# Designing a minibinder against toxin RelE1

The target was toxin RelE1 from Devosia.

Target sequence: MPHLAYTDQALRDLQRLRAFLLVKNLRAAARAGETILSYLDALETAPEIGRPLDAKRRELVIPFSNGGYVALYEYLPLENLIVVQSIRHQNEISGG

Starting binder: MSMTAHLRKLFAVQEARDRGDRAALRRLARAYKRKLARSSDPDLRRVGREGLRSGDNDAFMRETFKAFVRVAKAGNGRELAKAFNN

The two are predicted to dock like this:
């Protein structure tokens, strides 16, 4: 299975996204953090599940509550490596 | 221990702090500080040892995340360089 690595930007994004929820709901912030990490862990068994963005990069949609997140990542099969490059809040997946 | 595992450990400490659970914060922070103090990575090892000496959990959480970022920068550079040189 490929090794999962994070860029410095991905780490900062993860902290920022959790901090955004802490203002309103401590339990939601904790659940969001674990949901994101669980979806990223799944890339180790299904590295190509994300939607292709270009020749190198893929997007993984991470549903959460009424919205979700999108992780941008690159799969480097020759290096047995997945690099999570950034994470952002997705536009609402369904109307609220 | 993987970066994802490290993130889960740090998040558990931060979550105990955020919910005001002082017993859990003390327990989880001490356990993770001890784990880091035995790390093969010198930045993580230093942060664990300093966290045990100071007892300042807010500083420990901040310095741990900074160390994660330094590890990520060093590791990503080497891995990407290998990919392009093959």
């Amino acid at each position: 299975m490929p090794h999962l690595a994070y860029t410095d930007q991905a780490l900062r994004d993860l902290q920022r996204l959790r901090a955004f929820l802490l203002v309103k709901n401590l339990r939601a912030a904790a659940r969001a953090g674990e949901t994101i990490l669980s979806y990223l862990d799944a890339l180790e068994t299904a590295p190509e599940i994300g939607r292709p963005l270009d020749a190198k990069r893929r997007e993984l949609v991470i549903p959460f509550s009424n919205g979700g997140y999108v992780a941008l990542y690159e799969y480097l099969p020759l290096e047995n490596l997945i690099v999570v490059q950034s994470i952002r809040h997705q536009n609402e997946i369904s109307g609220g | 221990m993987s970066m994802t595992a490290h993130l889960r450990k740090l998040f558990a400490v931060q979550e105990a702090r955020d919910r005001g659970d002082r017993a859990a914060l003390r327990r989880l922070a001490r356990a993770y500080k001890r784990k880091l103090a035995r790390s093969s990575d010198p930045d993580l090892r230093r942060v664990g040892r300093e966290g045990l000496r100071s007892g300042d959990n807010d500083a420990f959480m901040r310095e741990t995340f900074k160390a994660f970022v330094r590890v990520a920068k060093a590791g990503n550079g080497r891995e990407l360089a290998k990919a392009f040189n093959n």

All structures and outcomes here are model predictions, and none was tested experimentally.

## Where binder helices 1 and 4 meet the target

The first design made the binder mutations D18E, K66R and A72I. D18 had rested against target L26 and A72 against target T7, while K66 had no lasting contact. Scored against the target, it showed a large predicted loss in affinity, with no reliable binding mode. Isoleucine may have been too bulky at 72, though the mutations could not be separated.

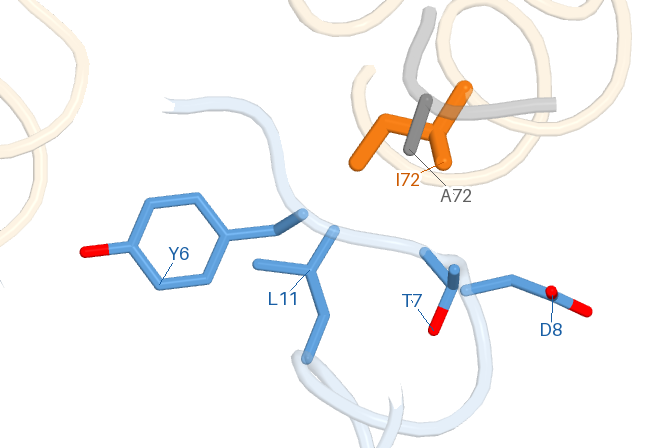
A72I near target Y6, T7, D8 and L11, with the old side chain gray, the new one orange and target residues blue. Throughout, dashed lines are the polar contacts of just the one model drawn; the text follows the consensus of the predictions, so the two can differ.

Next came L7I, F11S and K73Y. L7 had touched target Y6, L11 and L37, F11 target R18 and L37, and K73 target D8. From what the model said, these likely diminished binding severely. No convincing complex formed, perhaps because serine could not cover the greasy surface under F11's ring.

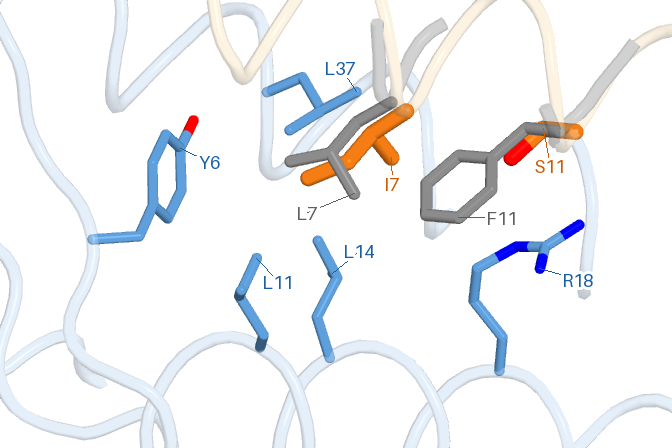
L7I and F11S beside target Y6, L11, R18 and L37.

D18S and F84W changed the contact with target L26 and a phenylalanine that grazed target K56. Predicted affinity was far lower than for the current lead, still the starting binder. The model could not place the variant, and such peripheral contacts hardly explained why.

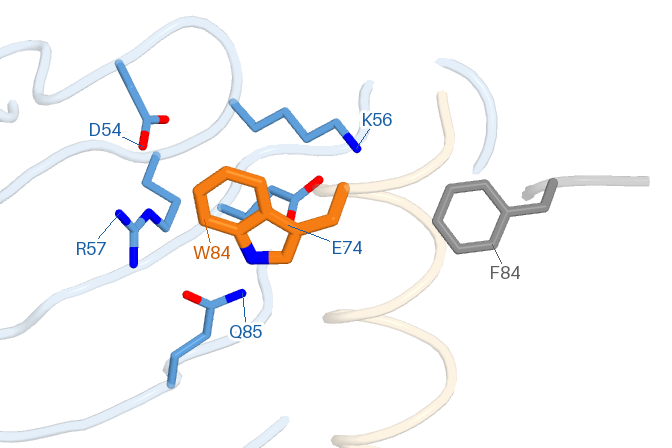
F84W near target D54, K56 and R57.

V69K, L80I and K82Q all fell in helix 4. V69 had leaned on target L11, L80 had no regular partner, and K82 brushed target E79. The computed result was a steep drop in affinity and no dependable pose. A charge beside the leucine was one plausible cause.

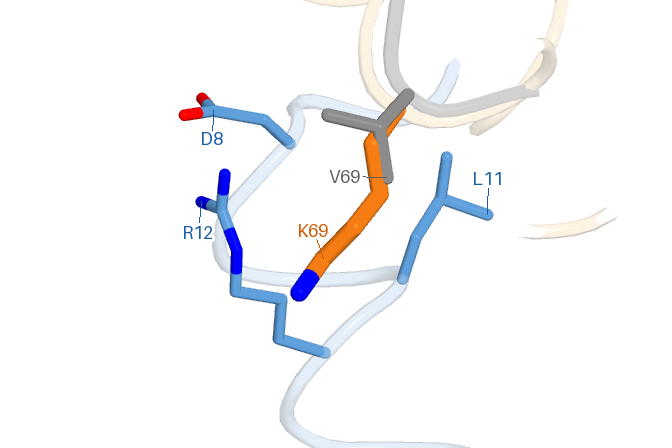
V69K near target D8, L11 and R12.

Another design combined A23R, A72I and N76D. A23 lay away from the interface, A72 and N76 both touched target T7, and N76 hydrogen-bonded to target Y6's backbone. The model suggested much weaker binding and left the complex unresolved. Aspartate lacks asparagine's hydrogen-bond donor, which may have compounded any crowding at 72.

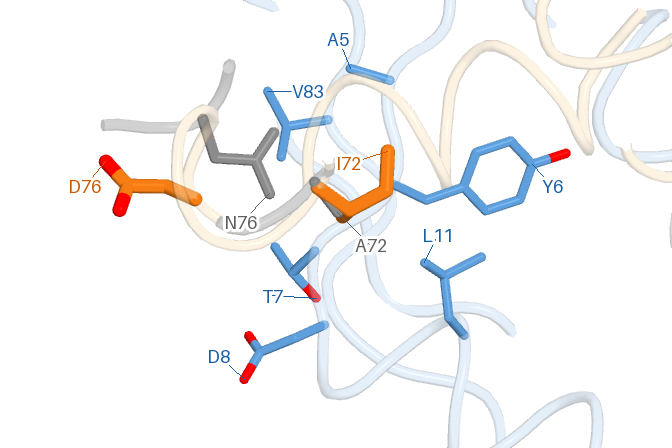
A72I and N76D beside target Y6, T7 and D8.

L7A, K73S and K82N shortened side chains that had met the target's Y6/L11/L37 patch, D8 and E79, respectively. Expected affinity fell far below the current lead's, with no trustworthy docking. Alanine probably left a hollow over the hydrophobic patch.

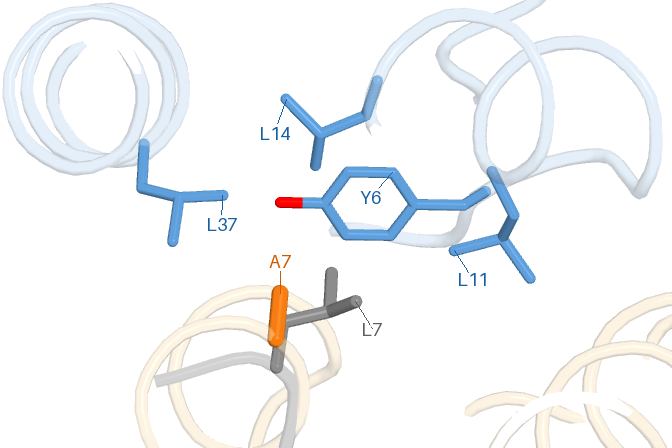
L7A facing target Y6, L11, L14 and L37.

## Around target R18 and Y6

F11W and D18N altered the ring lying on target R18 and L37 and the residue against target L26. The prediction was a large loss in affinity. The binder docked differently: W11 lay on target I49, G50, R51 and P52 and hydrogen-bonded to I49's backbone, while N18 skimmed target V61 and Q90. Tryptophan may not have fitted the original site.

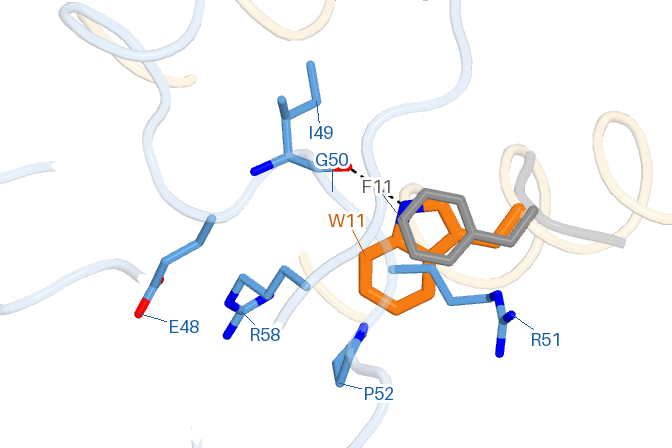
F11W near target I49, G50, R51 and P52.

D43T, A72V and N76P followed. D43 had no consistent target contact, A72 and N76 sat against target T7, and N76 also bonded to target Y6's backbone. By the model's account, binding likely suffered badly, and no clear pose emerged. Proline could have both removed that bond and distorted helix 4.

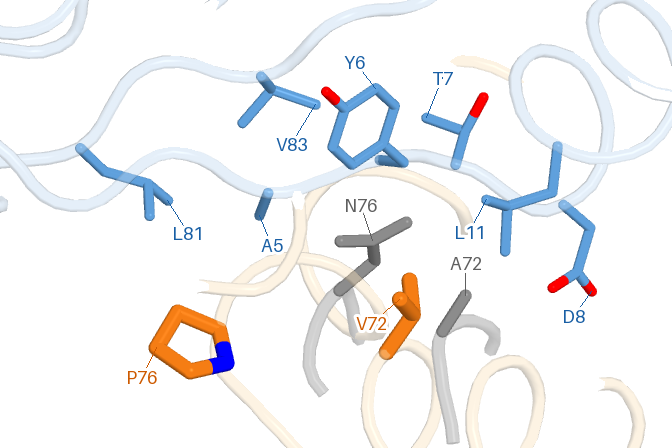
A72V and N76P beside target Y6, T7 and D8.

R8K came with N76I. R8 had formed salt bridges to target E34 and D41 while resting on target L37, and N76 had held target Y6's backbone. Modelled affinity was much lower than the current lead's, and the placement was uncertain. Lysine may span two carboxylates less well than arginine, and isoleucine's side chain cannot hydrogen-bond.

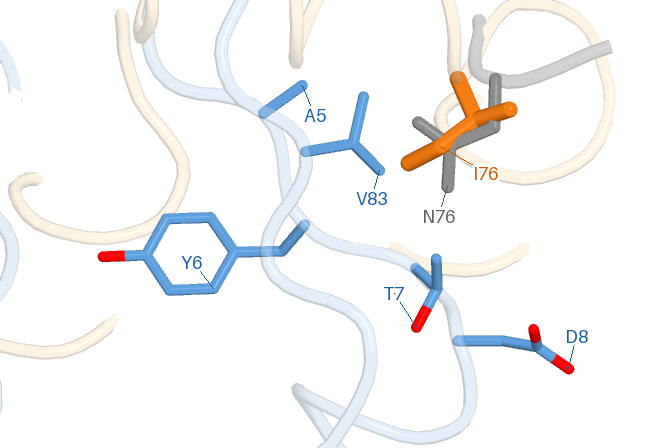
N76I near target A5, Y6 and T7.

E15N was paired with L80S. E15 had salt-bridged to target R18 and touched target A30, while L80 had no steady partner. This design showed a predicted gain in affinity and became the current lead. N15 hydrogen-bonded to target R18 and still touched A30, and S80 gained a hydrogen bond to target Y6's backbone. Binder F11 now reached target G33, although Q14 traded its hydrogen bond to target R18 for packing and binder R17 came near that same positive charge. The new backbone bond may have helped, but neither mutation was tried alone.

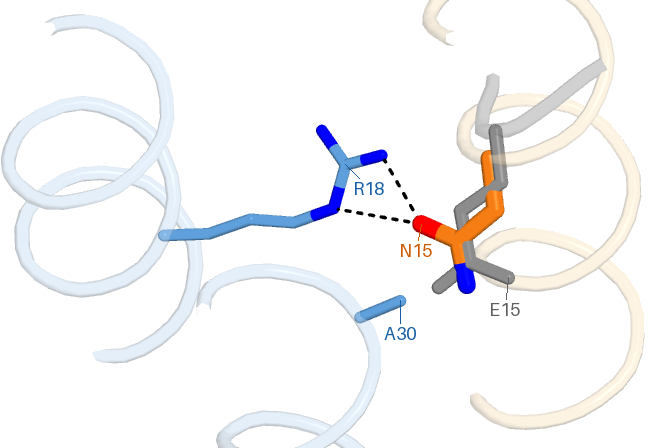
E15N beside target R18 and A30.

## The face along target L11

On that background came F11H, V69K and R78L. F11 had covered target G33 and L37, and V69 target L11. R78 had touched target L76 and L81 and paired with target E79. The model indicated sharply diminished binding and found no credible arrangement. Putting polar groups on two hydrophobic contacts was a likely reason.

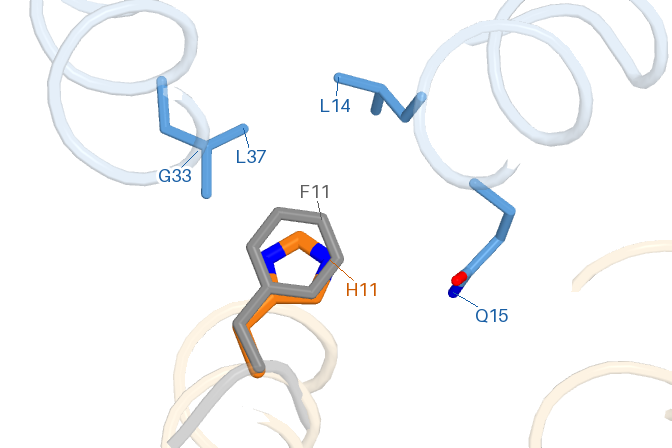
F11H near target L14, G33 and L37.

F68M, A72V and R78A changed a faint contact with target L11, the alanine against target T7 and D8, and the arginine at target L76, E79 and L81. Predicted affinity was higher, making this the current lead. V72 nestled against target Y6, D8 and L11, M68 still only grazed L11, and A78 made no lasting contact. Binder Q14 gained a hydrogen bond to target Q15 and F65 reached target R12, while V69 left target L11. Valine may have filled the space better than alanine, which would point to the accompanying mutations as the trouble in the earlier A72V design.

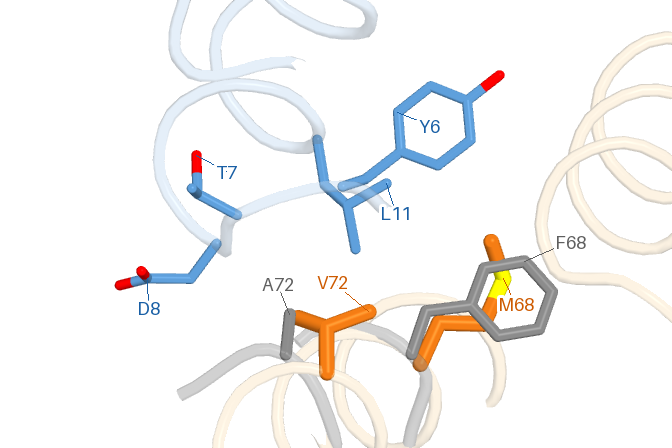
A72V and F68M beside target Y6, T7, D8 and L11.

M3Q and F65P replaced a methionine on target Y6 and a ring spanning target L11, R12 and Q15. The computed loss in affinity was large. Q3 still touched Y6, but P65 kept only L11. The binder shifted, and despite some new contacts, its L7 left target L14 and its R8 lost target E34. Losing the ring and straining helix 4 with proline could account for this.

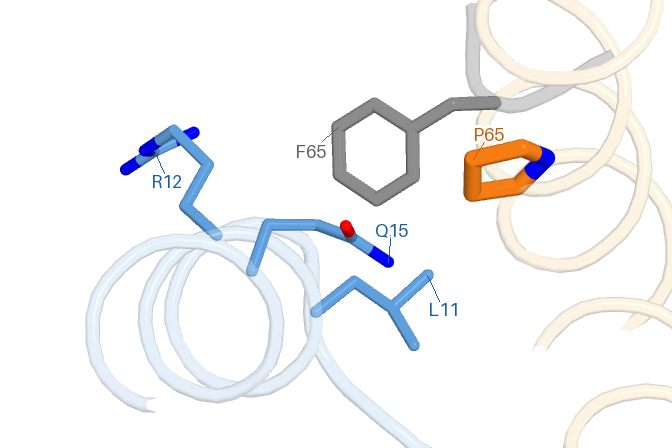
F65P near target L11, R12 and Q15.

L7M, F65Y and N76V came next. L7 had contacted target Y6, L11, L14 and L37, and F65 target L11, R12 and Q15. N76 by now only brushed target Y6, T7 and D8. According to the model, binding likely weakened. M7 lost Y6, Y65 lost R12 and V76 had no stable contact, suggesting a looser fit.

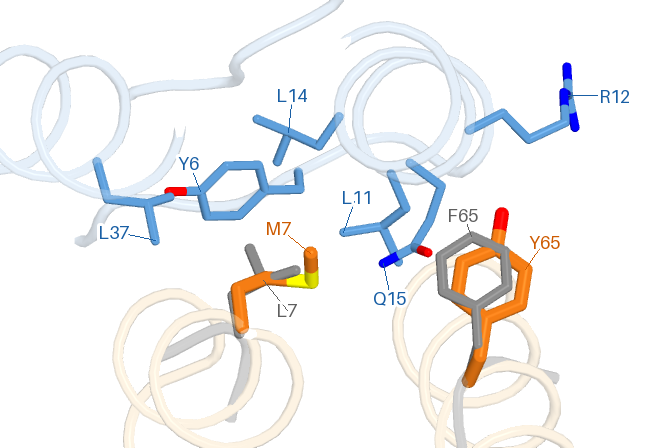
L7M and F65Y beside target Y6, L11, R12 and L37.

L7I and K73R modified the same leucine and a lysine that lay on target D8, near target R12. Predicted affinity was similar, so the current lead stayed. I7 kept all of leucine's partners, suggesting that the earlier L7I design had suffered from its other mutations. R73 added a salt bridge to target D8 but remained near the like charge of target R12, possibly offsetting the benefit.

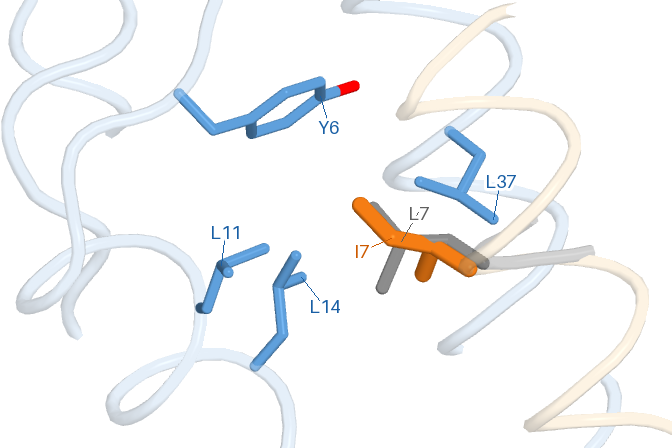
L7I facing target Y6, L11, L14 and L37.

T4V, L7W and D18Y all lay in helix 1. T4 had hydrogen-bonded to target Y6 and touched target L37, L7 had filled the hydrophobic patch, and D18 now paired with target R18 beside target L22. The predicted affinity loss was large, with no well-defined complex. The mutations removed polar partners, and tryptophan probably overfilled the patch.

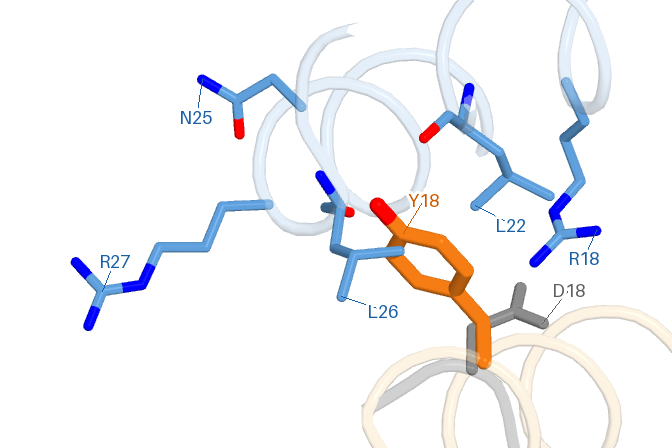
D18Y near target R18, L22 and L26.

## What RelE1 wants from a binder

The best design overall carried E15N, F68M, A72V, R78A and L80S. It had a confidently modelled interface and was predicted to bind better than the start.

Final binder: MSMTAHLRKLFAVQNARDRGDRAALRRLARAYKRKLARSSDPDLRRVGREGLRSGDNDAFMRETFKAMVRVVKAGNGAESAKAFNN

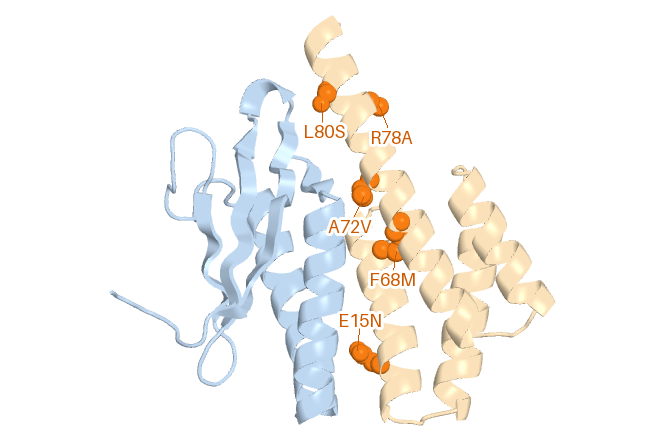
The final complex, with the target pale blue, the binder pale orange and side chains that differ from the start as orange spheres.

The predictions favored hydrophobic cover for target Y6, L11, L14 and L37: leucine or isoleucine at binder position 7, phenylalanine at 11 and 65, and valine at 72. Around that core they favored T4 bonding to target Y6, R8 bridging target E34 and D41, Q14 bonding to target Q15, N15 and D18 engaging target R18, and lysine or arginine at 73 beside target D8.

They disfavored designs with proline in helix 4, a much smaller or larger residue at 7, lysine at 69, isoleucine at 72, or any tested replacement of F11, D18 or N76. Because every design combined mutations, these single-position preferences remain inferences.